Antibody Fv variants against an ASCH domain-containing protein

The binder, an antibody Fv, covers a surface of loops and short stretches of strand on an ASCH domain-containing protein from Nostocales. Aromatic, aliphatic and charged side chains all lie on this surface.

Target sequence: MKALSVRQPWAWAIIYALKDIENRGWPIHYRGDILIHAAKTCTKKEYQVAREFCQGMGIVIPDLISLRRGQVIGIVTIVDCKFSQVASGWGLPGQYHWKLENPREITPIPYIGRLGIFEVPDDLVMEVAA

Starting design: VH: QVQLQESGPGLVKPSETLSLTCTVSGFSISDYNLHWVRQAPGKGLEWLGVIDNNGLTLYNTPFTSRLTISVDTSKNQFSLKLSSVTAADTAVYYCARDDNFILVHWGQGTLVTVSS VL: EIVLTQSPDFQSVTPKEKVTITCRASQSIDLTVHWYQQKPDQSPKLLIKHASILQSGIPSRFSGSGSGTDFTLTINSLEAEDAATYYCQQNVGMRYTFGQGTKLEIK

Structure prediction before any mutation:
Amino acid sequence: MKALSVRQPWAWAIIYALKDIENRGWPIHYRGDILIHAAKTCTKKEYQVAREFCQGMGIVIPDLISLRRGQVIGIVTIVDCKFSQVASGWGLPGQYHWKLENPREITPIPYIGRLGIFEVPDDLVMEVAA
Amino acid sequence: QVQLQESGPGLVKPSETLSLTCTVSGFSISDYNLHWVRQAPGKGLEWLGVIDNNGLTLYNTPFTSRLTISVDTSKNQFSLKLSSVTAADTAVYYCARDDNFILVHWGQGTLVTVSS
Amino acid sequence: EIVLTQSPDFQSVTPKEKVTITCRASQSIDLTVHWYQQKPDQSPKLLIKHASILQSGIPSRFSGSGSGTDFTLTINSLEAEDAATYYCQQNVGMRYTFGQGTKLEIK
């Protein structure tokens, strides 16, 4: 199953806070489900920047120590991809906006992430019932 | 101000390992993706690989078996090792930092000659 | 692997003229092309990002256009300091490739 590594707390926001745009410097042609891998590193500085951004949107993020890292944490569906020079909700200007829908939890999987899109064995993936 | 500086031996013998260090200032290497690019004399630019802020690497396909990129966060440095070099590896080697995946900041380059 | 092919390889140009350099990708890269200038004995300098966005500090005589597979760098009213080698570059999928370069010389 395809996976994408995303830095915390943005990985949390995709699965739990309806973050519906992932910002990347390149387009994706794939459409379908993708695993969200929470990257291993999250500094206090990175966390604070994201907390302020989410606060401006009325979203309270978990404490830094409670965020899962180095793990696959959920599934989301890639439905569109557009380059935009205009900020839009979760979308930053001057980047490709990968449009995401249908976020859902899985039983977390400790896993070493990779740059770009990588594969996680399907038999490791167990969705959490809604 | 963002600065990158390549350093290492200018002459390497065939079959040996080319080793370069990039020392950076004005930013922490743990916050950015870091690249190596080379240019043979009179030739075009050739991307070698990238290391991310988690220490994960991606190498250009021809170099996968010979190339190692690594970081030393305590020294704010990252490095290049290219094994089993030949005359075809003679080039100016650049280190670079991307800003949102675009190579904006470059070192000055260092010439490495592979010769007996 | 995505290959970028530039045209021409070399061009001798007169100051004040318009110069056009093309870059063709072996497959669609949408807007994911960036243009660099390299003067002799210097590192590359970013001019244009994402096909058409002028980098901060670059003179407005430089412009870029195109999408998909065909891209163009244009220099309106060439100046003597624009004598350099120009490269297009793409980074789809975190894999960076450059065109072979276009060398501009002043007559």
């Amino acid at each position: 199953m395809k996976a994408l590594s995303v830095r915390q707390p943005w990985a949390w926001a995709i699965i739990y806070a309806l973050k519906d745009i992932e910002n990347r410097g390149w387009p994706i042609h794939y459409r379908g489900d993708i695993l969200i891998h929470a990257a291993k590193t999250c500094t206090k500085k990175e966390y604070q920047v994201a907390r302020e951004f989410c606060q401006g949107m009325g979203i309270v993020i978990p404490d830094l120590i409670s965020l899962r890292r180095g793990q696959v944490i959920g599934i989301v569906t890639i439905v569109d991809c557009k380059f935009s020079q205009v900020a839009s909700g979760w979308g930053l200007p001057g980047q490709y906006h990968w449009k995401l829908e249908n976020p859902r939890e899985i039983t977390p999987i400790p896993y070493i992430g990779r740059l770009g899109i990588f594969e996680v064995p399907d038999d490791l993936v167990m969705e959490v019932a809604a | 101000q963002v600065q990158l500086q390549e350093s290492g031996p200018g002459l390497v013998k065939p079959s040996e390992t080319l080793s370069l260090t990039c020392t950076v200032s004005g930013f922490s290497i743990s916050d950015y993706n870091l690249h190596w690019v080379r240019q043979a004399p009179g030739k075009g630019l050739e991307w070698l690989g990238v290391i991310d802020n988690n220490g994960l690497t991606l190498y250009n396909t021809p170099f996968t078996s010979r190339l190692t990129i690594s970081v030393d966060t305590s020294k704010n440095q990252f490095s290049l090792k290219l094994s089993s070099v030949t005359a075809a590896d003679t080039a100016v080697y650049y280190c670079a930092r991307d800003d949102n995946f675009i190579l904006v900041h470059w070192g000055q380059g260092t010439l490495v000659t592979v010769s007996s | 692997e995505i290959v970028l092919t530039q045209s021409p390889d070399f061009q001798s140009v007169t100051p004040k003229e318009k110069v056009t350099i093309t870059c063709r990708a072996s497959q669609s890269i949408d807007l994911t092309v960036h243009w660099y200038q390299q003067k002799p004995d210097q590192s590359p300098k970013l001019l244009i990002k994402h096909a058409s966005i002028l980098q901060s500090g670059i003179p407005s005589r430089f412009s870029g256009s195109g999408s998909g597979t065909d891209f163009t760098l244009t220099i309106n009213s060439l100046e003597a300091e624009d004598a350099a080698t120009y490269y297009c570059q793409q980074n789809v999928g975190m894999r960076y490739t450059f065109g072979q370069g276009t060398k501009l010389e002043i007559k």

All structures and outcomes described here are computed estimates, not measurements. Numbering is sequential along each chain, and residues without a heavy-chain or light-chain label belong to the target.

1. Heavy-chain Asp31Glu/Phe101Tyr is combined with light-chain Asn91Arg. The aspartate has no lasting target contact, the phenylalanine lies against Arg24, Gly25 and Trp26, and the asparagine grazes Gly25 and Trp26. When introduced into the starting design, these replacements greatly impair predicted binding. No reliable binding pose emerges, possibly because the larger side chains crowd the Trp26 loop.

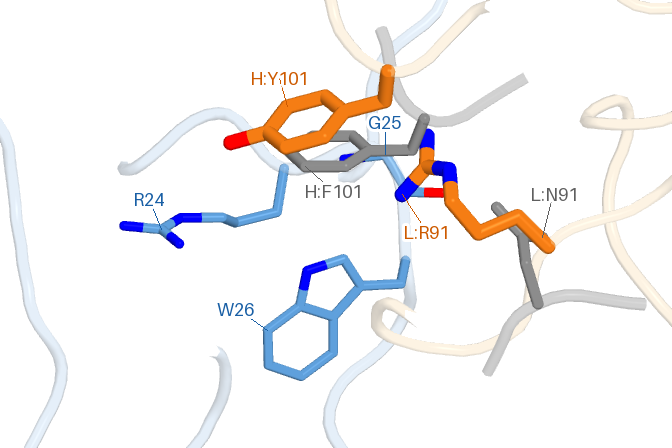
Heavy-chain Phe101Tyr and light-chain Asn91Arg near Arg24, Gly25 and Trp26, with old side chains gray, new ones orange and target residues blue. Here and below, any dashes link polar atoms that lie close in one sampled model; the discussion ignores those that don't recur across predictions.

2. Light-chain Gly93Trp replaces a glycine that only brushes Trp26. Its computed annotation is strongly affinity-reducing. The Fv cannot be placed confidently, suggesting that an indole ring fits poorly here.

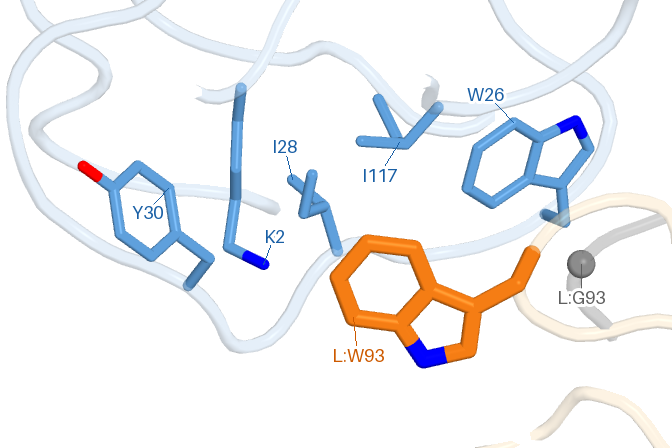
Light-chain Gly93Trp near Trp26, Ile28 and Ile117.

3. Heavy-chain Thr57Lys/Leu58Trp accompanies light-chain Asp30Tyr. The threonine skims Leu115, the leucine rests against it, and the aspartate contacts Pro27 and Tyr96. Modelling suggests that this set severely hinders recognition of the target. The complex is poorly defined, and added bulk is a plausible cause.

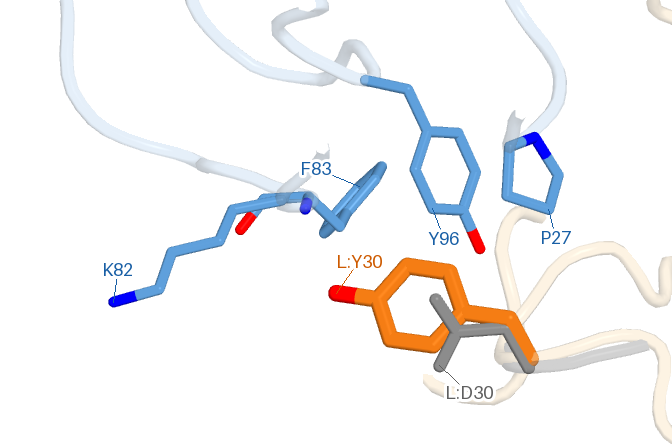
Light-chain Asp30Tyr, overlaid on the earlier design's pose, near Pro27, Phe83 and Tyr96.

4. Heavy-chain Asn54Glu is paired with light-chain Gly93Asn. The original asparagine touches and hydrogen-bonds to Thr41, while the glycine grazes Trp26. The pair is predicted to render the Fv far more potent at binding, and is carried forward. The glutamate keeps the Thr41 contacts, forms a salt bridge with Arg7, and lies against Lys40, bonding to its backbone. The new asparagine meets Trp26 and hydrogen-bonds to the Ile117 backbone. Charge pairing and backbone anchoring may both contribute.

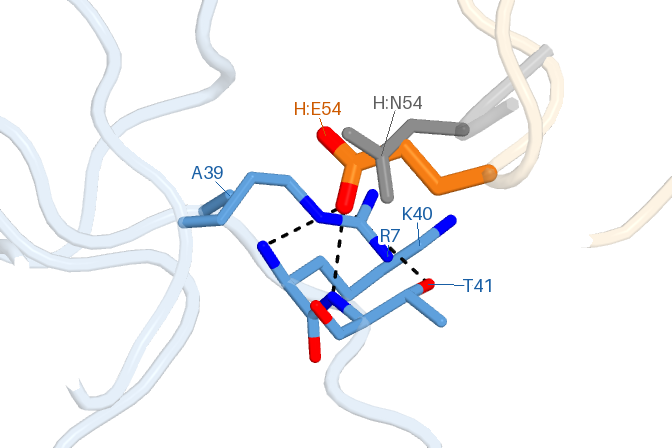
Heavy-chain Asn54Glu near Arg7, Lys40 and Thr41.

5. Light-chain His50Ile/Asn93Val replaces a histidine touching Phe83 and the asparagine engaging Trp26 and Ile117. When introduced into the best design so far, the pair sharply impairs modelled binding. No dependable pose is found. Valine's side chain cannot hydrogen-bond, which may account for part of the loss.

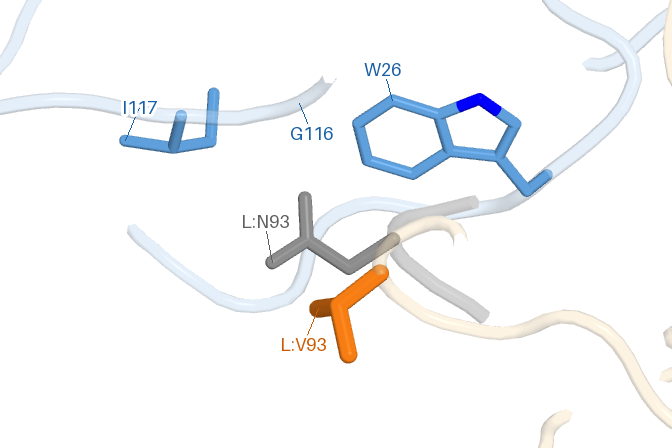
Light-chain Asn93Val near Trp26, Gly116 and Ile117.

6. Heavy-chain Phe101Leu with light-chain Asp30Arg alters the ring on the Trp26 loop and the aspartate beside Pro27 and Tyr96. The prediction marks this candidate as strongly affinity-reducing. Its placement is uncertain, and either the lost aromatic face or the reversed charge could be responsible.

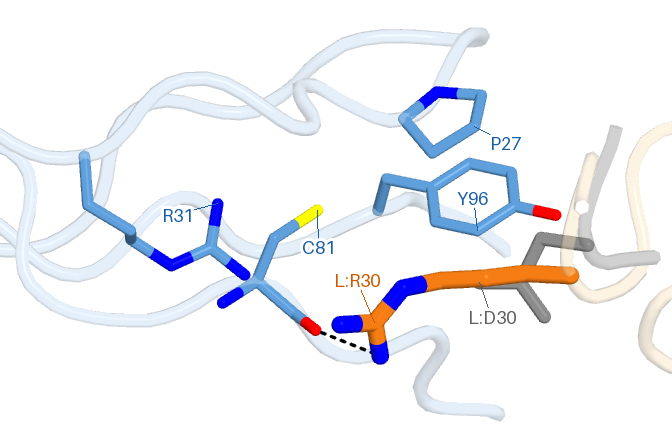
Light-chain Asp30Arg near Pro27, Arg31 and Tyr96.

7. Heavy-chain Phe101Ser with light-chain Asn91Lys changes residues that contact Gly25 and Trp26 closely and faintly, respectively. The calculations suggest that this pair greatly hinders recognition. No clear binding mode remains. Serine probably leaves a gap, and lysine may bring an unpaired charge into the interface.

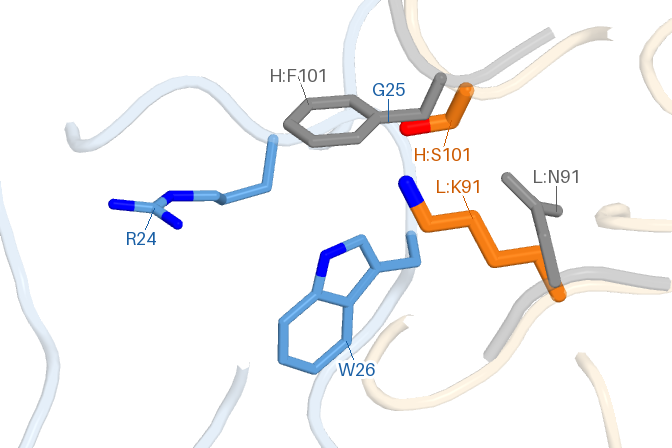
Heavy-chain Phe101Ser and light-chain Asn91Lys near Arg24, Gly25 and Trp26.

8. Light-chain Asn93Ser shortens the residue that touches Trp26 and bonds to the Ile117 backbone. This replacement is expected to render the Fv far less potent at binding. The pose becomes unreliable, perhaps because serine, although polar, is too short to reach the target backbone.

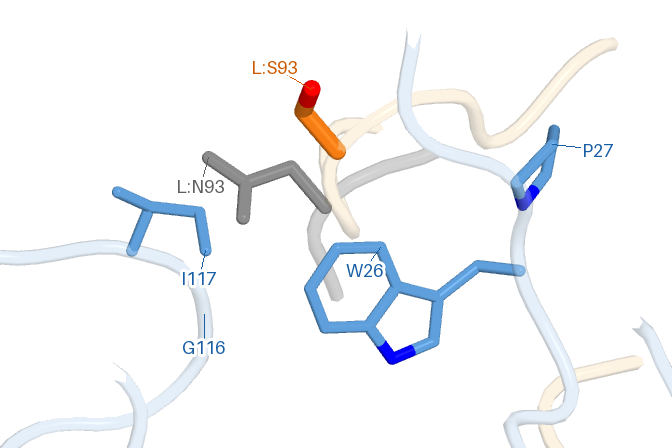
Light-chain Asn93Ser near Trp26, Pro27 and Ile117.

9. Light-chain Thr32Trp/Met94Asn replaces a threonine that contacts Trp26 and Pro27 and hydrogen-bonds to Tyr96, and a methionine spanning Trp26 and Leu115. When introduced into this binder, the pair severely impairs predicted binding. No convincing complex forms. Tryptophan may overfill its site, while asparagine offers little nonpolar surface.

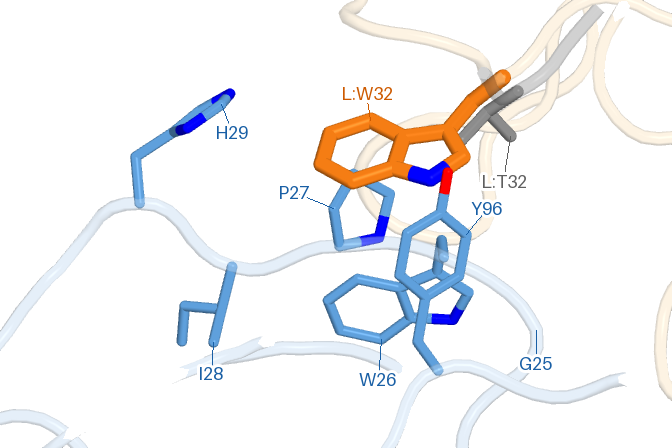
Light-chain Thr32Trp, overlaid on the earlier design's pose, near Trp26, Pro27 and Tyr96.

10. Heavy-chain Asp31Ser joins light-chain His50Phe/Asn93His. In the best design so far, the aspartate forms a salt bridge with Lys45, the histidine touches Phe83, and the asparagine engages Trp26 and Ile117. The computed annotation is affinity-reducing. Phenylalanine adds contact with Gly25 and Tyr96, but the Lys45 bridge and Ile117 hydrogen bond disappear, as does the bridge from heavy-chain Glu54 to Arg7. These polar losses probably outweigh the added packing.

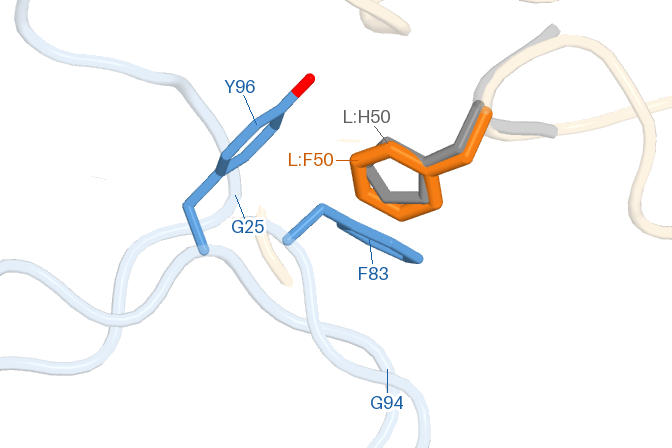
Light-chain His50Phe near Gly25, Phe83 and Tyr96.

11. Light-chain Asn93Asp/Met94Ala changes neighbours that both contact Trp26, the asparagine also reaching Ile117 and the methionine Leu115. Our model suggests that the pair strongly hinders recognition. The interface is left unresolved. Lost methionine packing is a plausible cause, although this candidate does not separate the replacements.

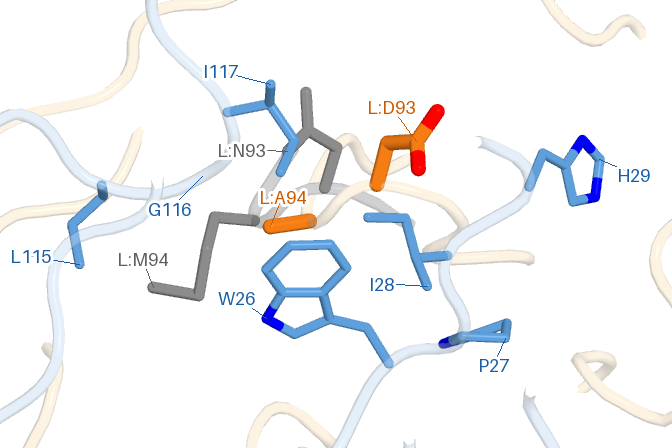
Light-chain Asn93Asp/Met94Ala near Trp26, Leu115 and Ile117.

12. Light-chain Met94Gly removes the side chain lying against Trp26 and Leu115. On its own, it is predicted to render the Fv much less potent at binding. No trustworthy pose remains, suggesting that methionine's cover of this hydrophobic patch matters. Glycine may also loosen the loop.

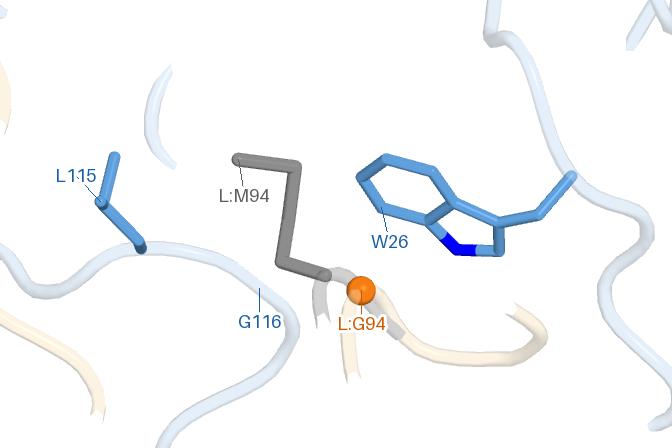
Light-chain Met94Gly near Trp26, Leu115 and Gly116.

13. Light-chain Thr32Ser removes a methyl group from the residue touching Trp26 and Pro27 and hydrogen-bonding to Tyr96. When introduced into this binder, it improves predicted binding and is retained. Serine gives up Trp26, keeps the other contacts and adds a backbone hydrogen bond to Tyr96. The smaller side chain may let the loop settle closer.

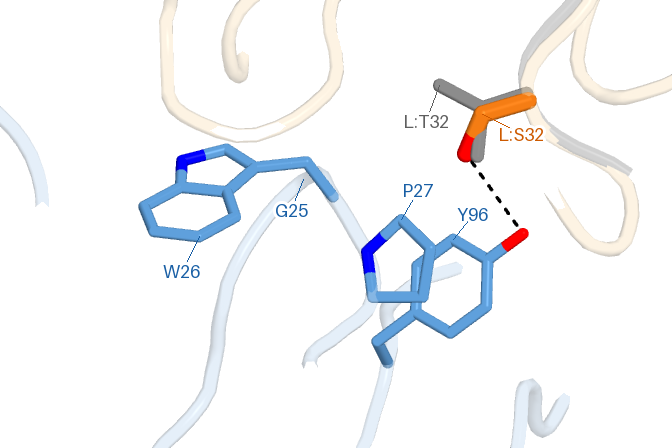
Light-chain Thr32Ser near Trp26, Pro27 and Tyr96.

14. Light-chain Leu31Met/Met94Trp replaces a leucine that touches Phe83 and bonds through its backbone to Tyr96, and the methionine on Trp26 and Leu115. The pair is computed to be affinity-reducing. Tryptophan keeps its predecessor's partners, but the new methionine loses Phe83. Light-chain Asn93 also leaves Trp26, and heavy-chain Glu54 loses its hydrogen bonds to Thr41, suggesting that the whole Fv shifts.

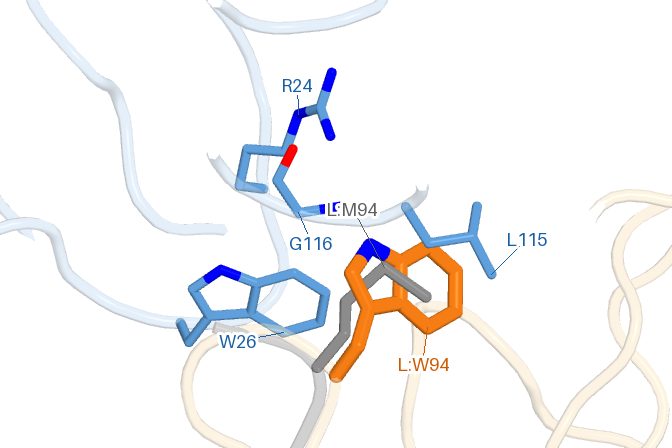
Light-chain Met94Trp near Trp26, Leu115 and Gly116.

15. Heavy-chain Val50Tyr/Leu56Lys accompanies light-chain Leu31Phe. The valine grazes Leu115, the heavy-chain leucine covers Gly113, Arg114 and Leu115, and the light-chain leucine contacts Phe83 and Tyr96. Modelling suggests that the set greatly hinders recognition. No pose is well supported. The rings may crowd the interface, and Arg114 may repel the lysine.

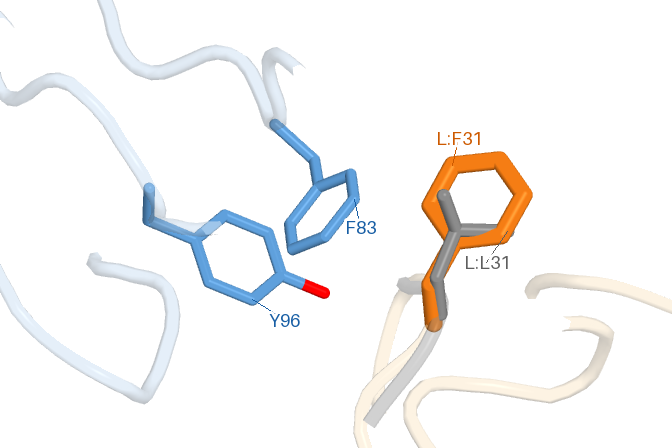
Light-chain Leu31Phe, overlaid on the earlier design's pose, near Phe83 and Tyr96.

16. Heavy-chain Asn53Asp joins light-chain Leu31Asp/Asn93Asp. The heavy-chain asparagine hydrogen-bonds to Arg7, the leucine contacts Phe83 and Tyr96, and the light-chain asparagine engages Trp26 and Ile117. The set is predicted to render the Fv more potent at binding, and is carried forward. Heavy-chain Asp53 forms a salt bridge with Arg7, despite the like charge of nearby Glu46. Light-chain Asp93 hydrogen-bonds to the His29 backbone and, through its own backbone, to that of Pro27. Light-chain Gln27 and light-chain His50 gain hydrogen bonds to His29 and Tyr96, respectively, while light-chain Asp31 retains only faint contact. The polar gains plausibly outweigh the lost packing, but no single replacement can be credited.

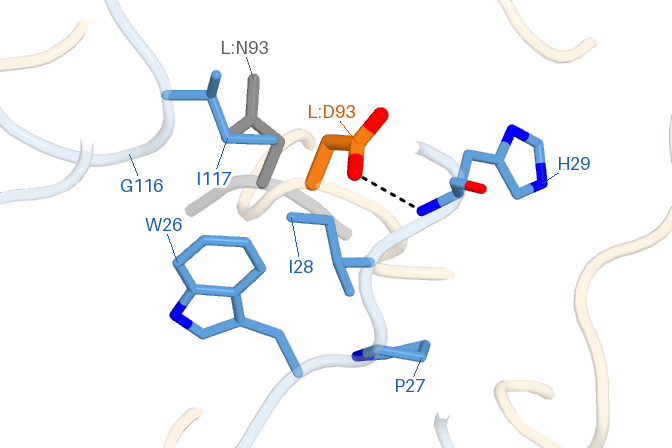
Light-chain Asn93Asp near Trp26, Pro27, His29 and Ile117.

17. Heavy-chain Leu56Asn/Phe101Tyr is combined with light-chain Met94Ser. The leucine covers Arg114 and Leu115, the phenylalanine Gly25 and Trp26, and the methionine Trp26, Leu115 and Gly116. When introduced into the best design so far, the set greatly impairs predicted binding. Tyrosine preserves the ring's contacts, but asparagine only skims the Leu115 loop, and serine trades packing for a hydrogen bond to Trp26. Light-chain Gln27 also loses His29. Reduced hydrophobic cover around Leu115 is a likely cause.

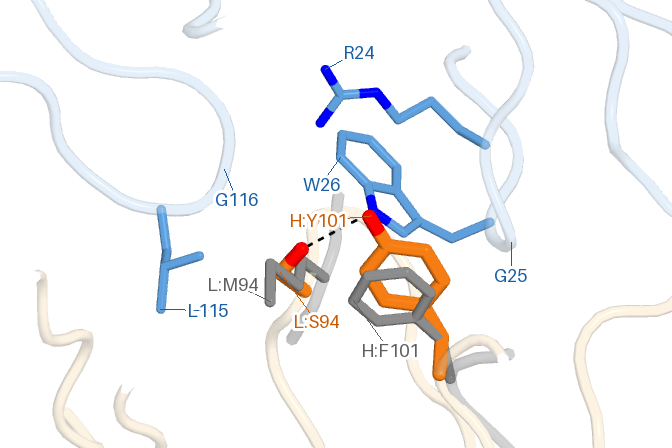
Heavy-chain Phe101Tyr and light-chain Met94Ser near Gly25, Trp26 and Leu115.

Candidate 16 is the best design overall and is predicted to bind far better than the starting design, with a confidently modelled interface. It carries heavy-chain Asn53Asp/Asn54Glu and light-chain Leu31Asp/Thr32Ser/Gly93Asp.

Final design: VH: QVQLQESGPGLVKPSETLSLTCTVSGFSISDYNLHWVRQAPGKGLEWLGVIDDEGLTLYNTPFTSRLTISVDTSKNQFSLKLSSVTAADTAVYYCARDDNFILVHWGQGTLVTVSS VL: EIVLTQSPDFQSVTPKEKVTITCRASQSIDDSVHWYQQKPDQSPKLLIKHASILQSGIPSRFSGSGSGTDFTLTINSLEAEDAATYYCQQNVDMRYTFGQGTKLEIK

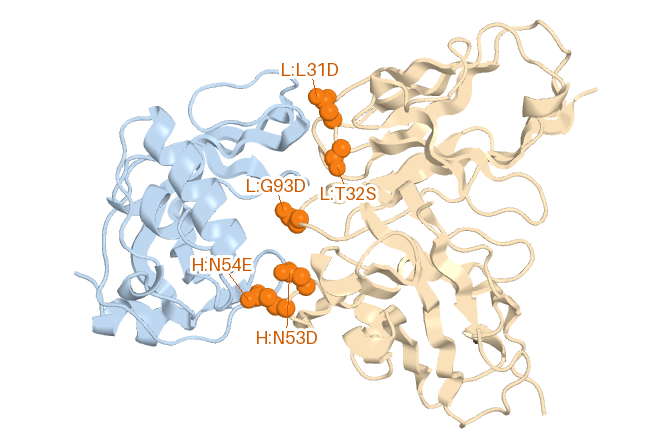
The final complex, with the target pale blue, the binder pale orange and side chains that differ from the start as orange spheres.

The predictions favor a binder that covers Trp26 and Leu115 with nonpolar side chains and surrounds them with polar contacts. Light-chain Met94 spans that patch, supported by heavy-chain Phe101 on Trp26 and leucines at heavy-chain positions 56 and 58 on Leu115. Acidic residues at heavy-chain positions 53 and 54 suit Arg7, with the glutamate also bonding to Thr41. Light-chain position 93 appears to need asparagine or aspartate to reach the target backbone, and light-chain position 32 prefers serine to threonine. Light-chain His50 and light-chain Ile53 cover Phe83.

The clearest choices to avoid, each modelled alone, are tryptophan or serine at light-chain position 93 and glycine at light-chain position 94. Candidates that add lysine or arginine, add aromatic bulk, or replace heavy-chain Phe101 also fare poorly in the predictions, although that evidence comes mostly from combined replacements.